Swapping side chains on a minibinder for a plant lipid transfer family protein

The binder covered a mostly helical surface, where proline, isoleucine, leucine and alanine side chains formed a hydrophobic patch with a polar edge. The target was a bifunctional inhibitor/plant lipid transfer protein/seed storage helical domain-containing protein from Nepetoideae. All structures and outcomes here were computed, and none was measured experimentally.

Target sequence: MVRQSSTLWILGLLVVASAASHANAVSCPQAITMLLPCQDYLVNPSAKLTVPCCQAASKLNSLVHGKADLKDMCTCLKQAAAALHVIGDRAKSLPDQCHIQVPVPLDPNTDCSRL

Starting minibinder, 88 residues: DEEEEELEEILEEIMELAEKFFSEEMAEQFREFIKFLRRMRKRRGRNGEDPREIRRQIRANLILMQIAFSEDHEEFRKELERILERLA

This is the structural model for those sequences.
């Protein structure tokens, strides 16, 4: 398993190139790093939703498949949302605004135990 | 600006700390994260945004990365906490 420093484009390629059946190898640090393009929109009322943010969210969503990964990812993102004081309405609406069907609501108040 | 130089020194200290405690693989993720923080600070500064809000956001990101990156690295977490107190 080989990882490069750029999480936005190389992790996806390396996972596919490994021909491994593990499509769920996204850790919490990787998810946070992948979503960095969205951070300004989520925390700064003056910021607008950007194409790079939507592309990053779509890519992360495509990498999260298993039930165990969903619970871990939900917990990770919930902690991140609380730590960054994200704007809750933006977090909840971001999937729809980017045309992404997520299995888990992106809400700081999500009950991750139900996954 | 003196405050800007202080922040840069703090970010470099954090990167050196991460390289001490983590594999090259994790250290590269820290490098990308630090680059993001530098770009975010410069962009929001150019936009005339409140320097105190920018500083608070940098601190929040570093606390988040402390939590996310140091699950099994208690000593790194403690060392980073000392650095973060200087950022308050």
């Amino acid at each position: 398993m080989v990882r490069q420093s750029s999480t936005l484009w190389i992790l996806g390629l390396l996972v596919v190139a490994s021909a491994a059946s593990h499509a769920n190898a996204v850790s919490c640090p990787q998810a946070i790093t992948m979503l960095l393009p969205c951070q300004d929109y989520l925390v700064n009322p003056s910021a607008k939703l950007t194409v790079p943010c939507c592309q990053a969210a779509s890519k992360l969503n495509s990498l999260v498949h298993g039930k165990a990964d969903l619970k871990d990812m939900c917990t990770c993102l919930k902690q991140a949302a609380a730590a960054l004081h994200v704007i809750g309405d933006r977090a909840k609406s971001l999937p729809d605004q980017c045309h992404i069907q997520v299995p888990v609501p992106l809400d700081p108040n999500t009950d991750c135990s139900r996954l | 600006d003196e405050e800007e130089e202080e922040l840069e020194e703090i970010l470099e200290e954090i990167m050196e700390l991460a390289e001490k405690f983590f594999s090259e693989e994790m250290a590269e993720q820290f490098r990308e994260f630090i680059k993001f923080l530098r770009r975010m600070r410069k962009r929001r500064g150019r936009n005339g945004e409140d320097p105190r809000e920018i500083r608070r956001q940098i601190r929040a990101n570093l606390i988040l990365m402390q939590i996310a990156f140091s699950e099994d690295h208690e000593e790194f977490r403690k060392e980073l906490e000392r650095i973060l107190e200087r950022l308050a």

On the binder's second helix, Phe33 and Phe36 lay against target Leu36, Phe36 also met target Gln39, and Arg43 formed a salt bridge with target Asp40. Glu49, in the following loop, hydrogen-bonded to target Asn44. On the third helix, Gln57 and Asn61 hydrogen-bonded to target Gln39, Leu64 sat in the hydrophobic patch, and Ala68 and Phe69 covered target Pro29.

A script made each design from the best one so far, called the template. Swaps always refer to the binder.

With p.Gln29Leu, the binder was predicted to bind far more tightly. On the second helix, glutamine had only grazed target Pro29 and Gln30, whereas leucine settled against both and against target Thr33. Binder Met26 also gained target Pro29 and binder Phe33 gained target Ile32, although binder Ala68 lost target Pro29. A nonpolar side chain probably suited the proline ring and threonine methyl better than an amide did. This became the template.

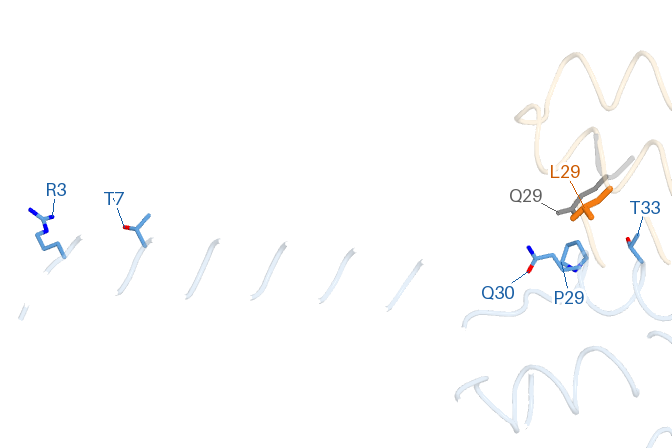
The p.Gln29Leu swap near target Pro29, Gln30 and Thr33, with the old side chain gray, the new one orange and target residues blue. Each close-up shows one of several predicted models, with close polar atoms joined by dashes; the text follows the consensus of the predictions, so the two can differ.

The p.Gln57Asn design underperformed the template in silico. Glutamine had rested against target Val43, while asparagine only brushed target Gln39 and Val43. It offered the same amide on a chain one carbon shorter, so lost reach was the likely cost. The swap was dropped.

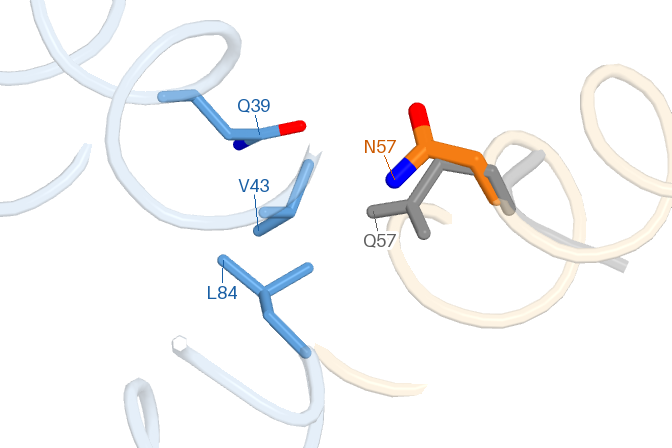
The p.Gln57Asn swap with target Gln39, Val43 and Leu84.

Weaker binding was predicted for p.Glu32Thr/p.Leu64Ile, which was not kept. On the second helix, threonine packed against target Thr33, where glutamate had skimmed target Thr33 and Leu36. Isoleucine retained leucine's partners, target Ile32, Ala80, Ala83 and Leu84, and binder Ala68 regained target Pro29. These contacts did not explain the decline. Both new residues were beta-branched, which helices tend to disfavor, but neither was tested alone.

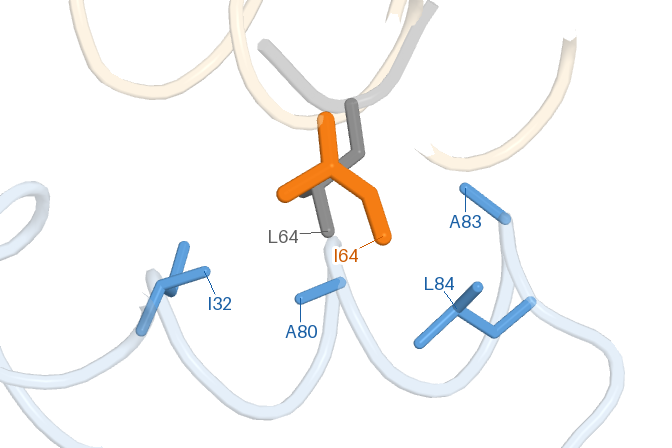
The p.Leu64Ile swap among target Ile32, Ala80, Ala83 and Leu84.

The pair p.Phe30Ala/p.Ala60Ser outperformed the template in silico. Binder position 30, on the second helix, had no steady target contact before or after. On the third helix, alanine had lightly touched target Ala83 and Leu84, and the slightly larger serine sat against that leucine. Meanwhile, binder Glu49 lost its hydrogen bond to target Asn44, and binder Gln57 came off target Val43. Closer packing by serine may have helped, but the credit could not be divided. Both swaps joined Leu29 in the template.

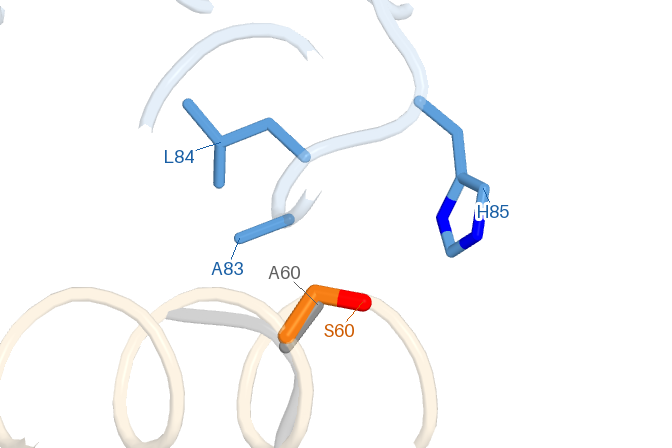
The p.Ala60Ser swap beside target Ala83, Leu84 and His85.

With p.Phe33Tyr, predicted binding was far weaker, so the template stood. Phenylalanine had lain against target Ile32 and Leu36, and the variant could not be placed reliably on the target. The added hydroxyl was plausibly a poor match for those nonpolar neighbors.

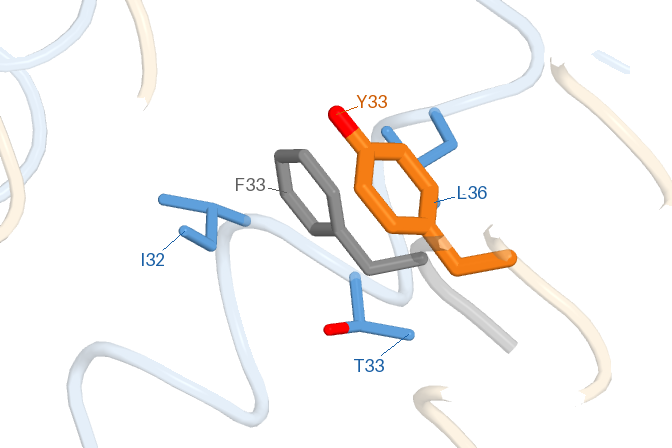
The p.Phe33Tyr variant laid onto the template's pose, with target Ile32, Thr33 and Leu36.

The p.Arg82Lys design performed about the same as the template in silico. This fourth-helix swap preserved the positive charge, and neither residue steadily engaged the target, which fitted the neutral result. Arginine stayed.

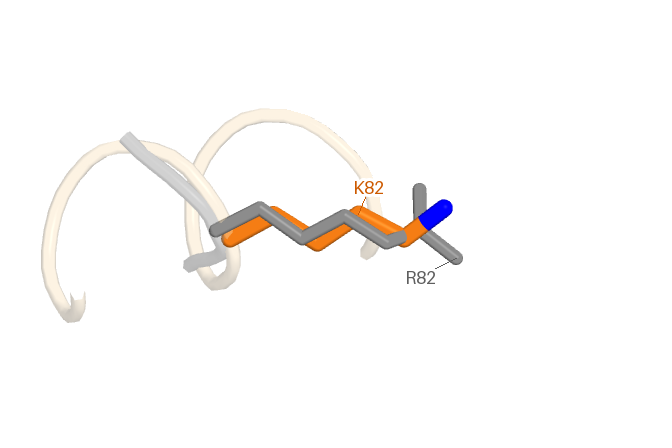
The p.Arg82Lys swap, with no target residue near enough to draw.

The p.Ser23Pro design underperformed heavily in silico and was discarded. This loop serine had no lasting target contact, yet proline left the binding pose uncertain. Contacts gave no explanation, though proline's restricted backbone may have distorted the approach to the second helix.

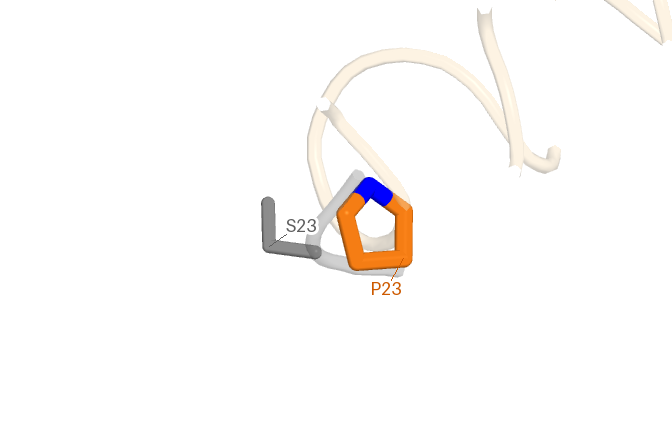
The p.Ser23Pro variant on the template's pose, with no target residue within drawing distance.

Combining p.Phe33Tyr/p.Phe36His gave much weaker predicted binding. The phenylalanines had together covered target Ile32, Leu36 and Gln39, and their more polar replacements yielded no dependable complex. Since tyrosine alone had already been very costly, histidine's share was unknown. Neither was retained.

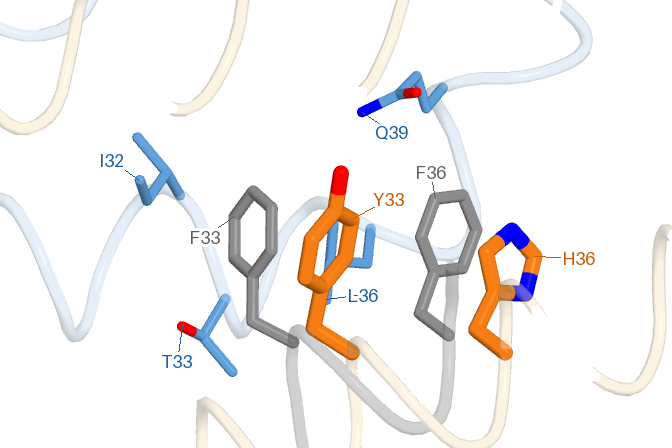
The p.Phe33Tyr/p.Phe36His variant on the template's pose, with target Ile32, Thr33, Leu36 and Gln39.

After p.Phe69Leu, the binder was predicted to bind far more weakly. In the template, the ring had spanned target Pro29 and Ile32, while leucine gave no trustworthy pose. Hydrophobicity alone seemed insufficient, perhaps because a flat aromatic face stacks well on proline. Phenylalanine remained.

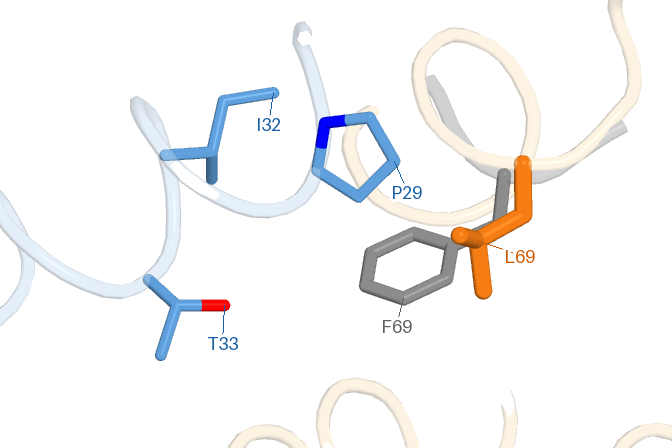
The p.Phe69Leu swap near target Pro29, Ile32 and Thr33.

In silico, p.Leu29Ala underperformed by a wide margin and was rejected. Leucine had covered target Pro29, Gln30 and Thr33, and with alanine no clear binding mode emerged. Taken with the original glutamine, this suggested that the site needed bulk as well as nonpolar character.

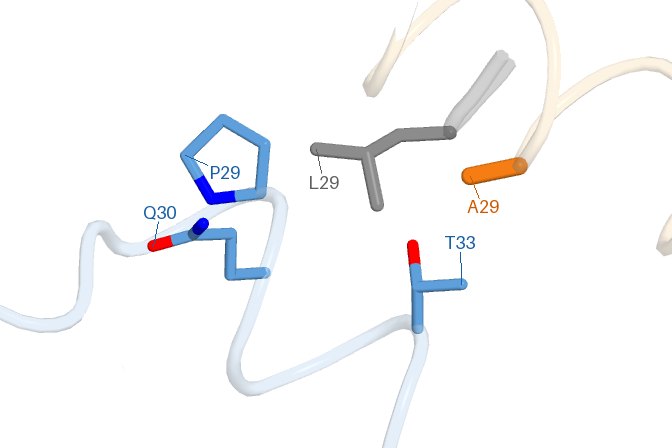
The p.Leu29Ala variant overlaid on the template's pose, with target Pro29, Gln30 and Thr33.

Much weaker binding was predicted for p.Ser60Trp. Serine had fitted against target Leu84, but the tryptophan variant had no reliable placement. Alanine and serine had both been accommodated, so the large indole probably lacked room. Serine was kept.

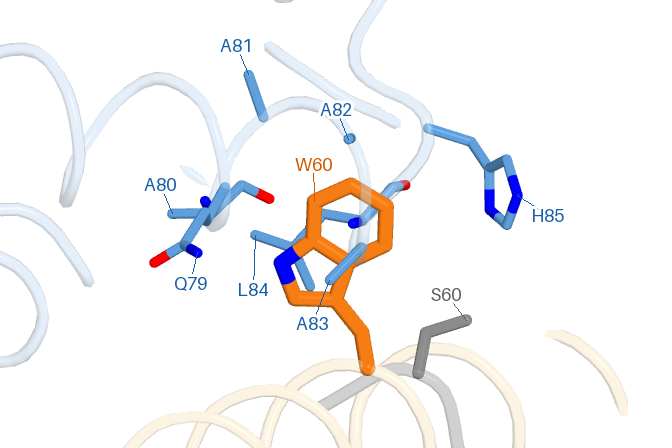
The p.Ser60Trp variant on the template's pose, with target residues Gln79 through His85.

The p.Phe33Tyr/p.Arg44Tyr design greatly underperformed in silico and was set aside. Binder Tyr33 held on to target Leu36 but lost target Ile32. Further along the second helix, Arg44 had grazed target Asn44, and its replacement found no steady partner. Binder Gln57 also lost its hydrogen bond to target Gln39. The result again fitted an unwelcome hydroxyl at binder position 33, with no rescue from the second swap.

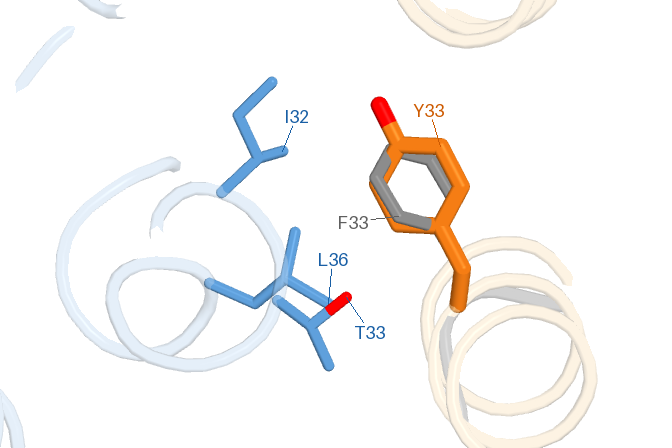
The p.Phe33Tyr swap with target Ile32, Thr33 and Leu36.

With p.Leu64Phe, the binder was expected to bind much more weakly. Leucine had nestled among target Ile32, Ala80 and Leu84, and phenylalanine left the complex poorly defined. The rigid, wider ring may have been too bulky for that spot, and leucine stayed.

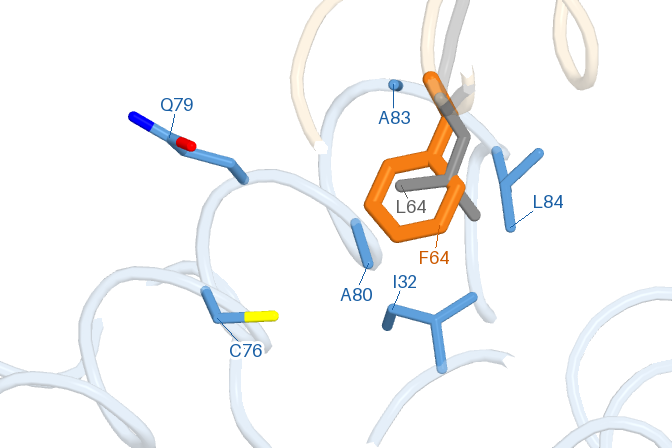
The p.Leu64Phe swap amid target Ile32, Cys76, Gln79, Ala80, Ala83 and Leu84.

The p.Glu49Asp design underperformed sharply in silico and was dropped. The loop glutamate no longer had a steady target contact in the template, yet shortening it with the charge intact left no convincing pose. The contacts did not account for this.

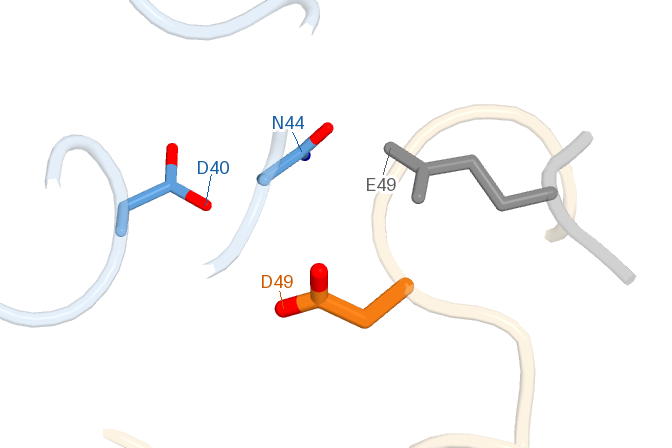
The p.Glu49Asp variant on the template's pose, near target Asp40 and Asn44.

For p.Glu49Leu, predicted binding was also far weaker, and the template was unchanged. Again the pose became uncertain with no steady contact to lose. Since aspartate had fared poorly too, loss of charge could not explain both results.

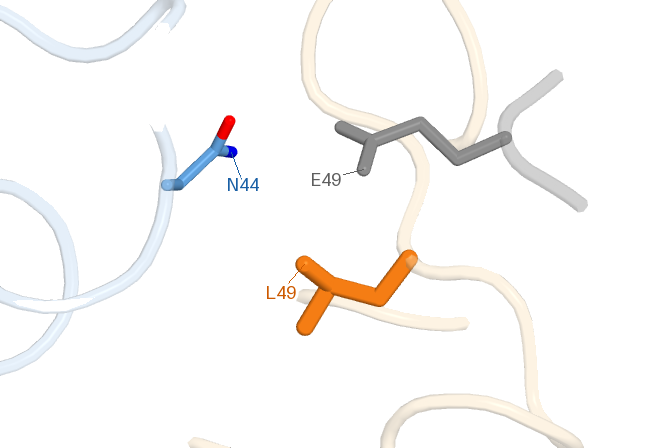
The p.Glu49Leu variant on the template's pose, near target Asn44.

Together, p.Leu29Glu/p.Glu49Met underperformed severely in silico, and neither was carried forward. A charged residue replaced the leucine that had covered target Pro29, Gln30 and Thr33, methionine replaced the unengaged loop glutamate, and no reliable complex resulted. Both positions had been sensitive on their own, so either swap could have been responsible.

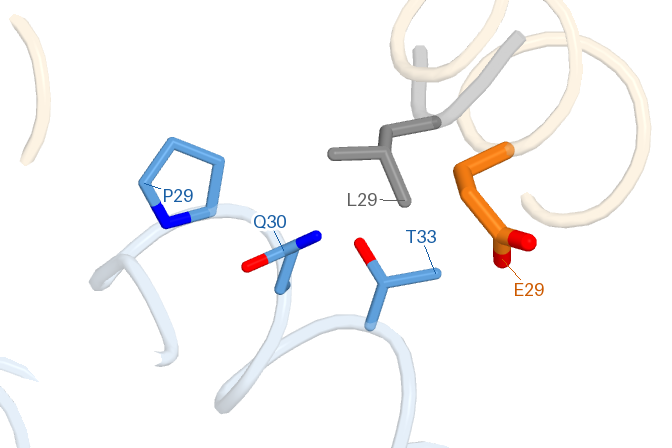
The p.Leu29Glu swap laid onto the template's pose, with target Pro29, Gln30 and Thr33.

The p.Phe36Ser design was predicted to bind far more weakly and was not adopted. The ring had leaned on target Leu36 and Gln39, and without it the binder's placement was unresolved. Small, polar serine presumably could not cover the same surface.

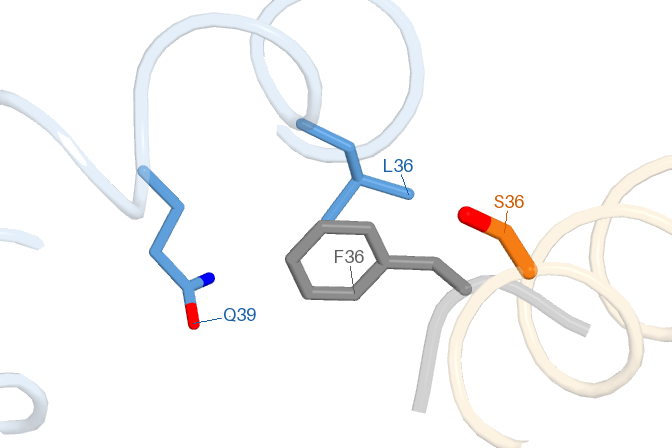
The p.Phe36Ser variant on the template's pose, with target Leu36 and Gln39.

The best design overall carried p.Gln29Leu/p.Phe30Ala/p.Ala60Ser. It had a confidently modelled interface and was predicted to bind far more tightly than the start.

Final sequence: DEEEEELEEILEEIMELAEKFFSEEMAELAREFIKFLRRMRKRRGRNGEDPREIRRQIRSNLILMQIAFSEDHEEFRKELERILERLA

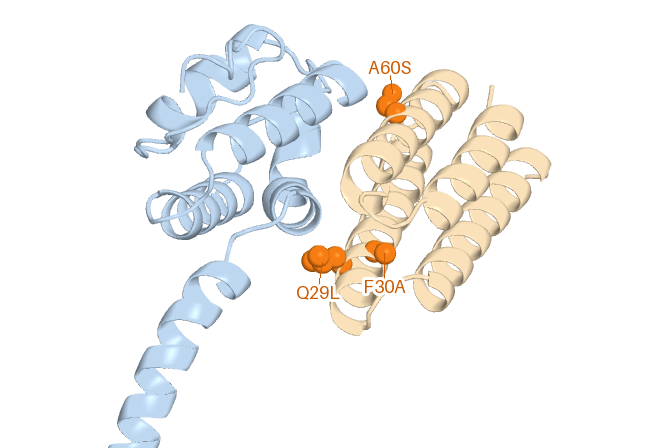
The whole final complex, with the target pale blue, the binder pale orange and side chains that differ from the start as orange spheres.

The predictions favored a closely fitted hydrophobic face across two binder helices. On the second, that meant a sizeable nonpolar residue, Leu29, over target Pro29, Gln30 and Thr33, with Phe33 and Phe36 along target Ile32, Leu36 and Gln39. On the third, it meant a small residue at 60 beside target Leu84, leucine at 64 among target Ile32, Ala80 and Leu84, and an aromatic ring at 69 over target Pro29 and Ile32. At the polar edge, binder Gln57 was preferred to a shorter amide near target Gln39. Binder Asn61 and Arg43 paired with target Gln39 and Asp40, respectively, but were never varied.

The predictions disfavored adding polarity to the hydrophobic anchors, shrinking them, or crowding binder positions 60 and 64. They also argued against proline at binder position 23 and against replacing binder Glu49, even though neither loop site steadily touched the target in the best design.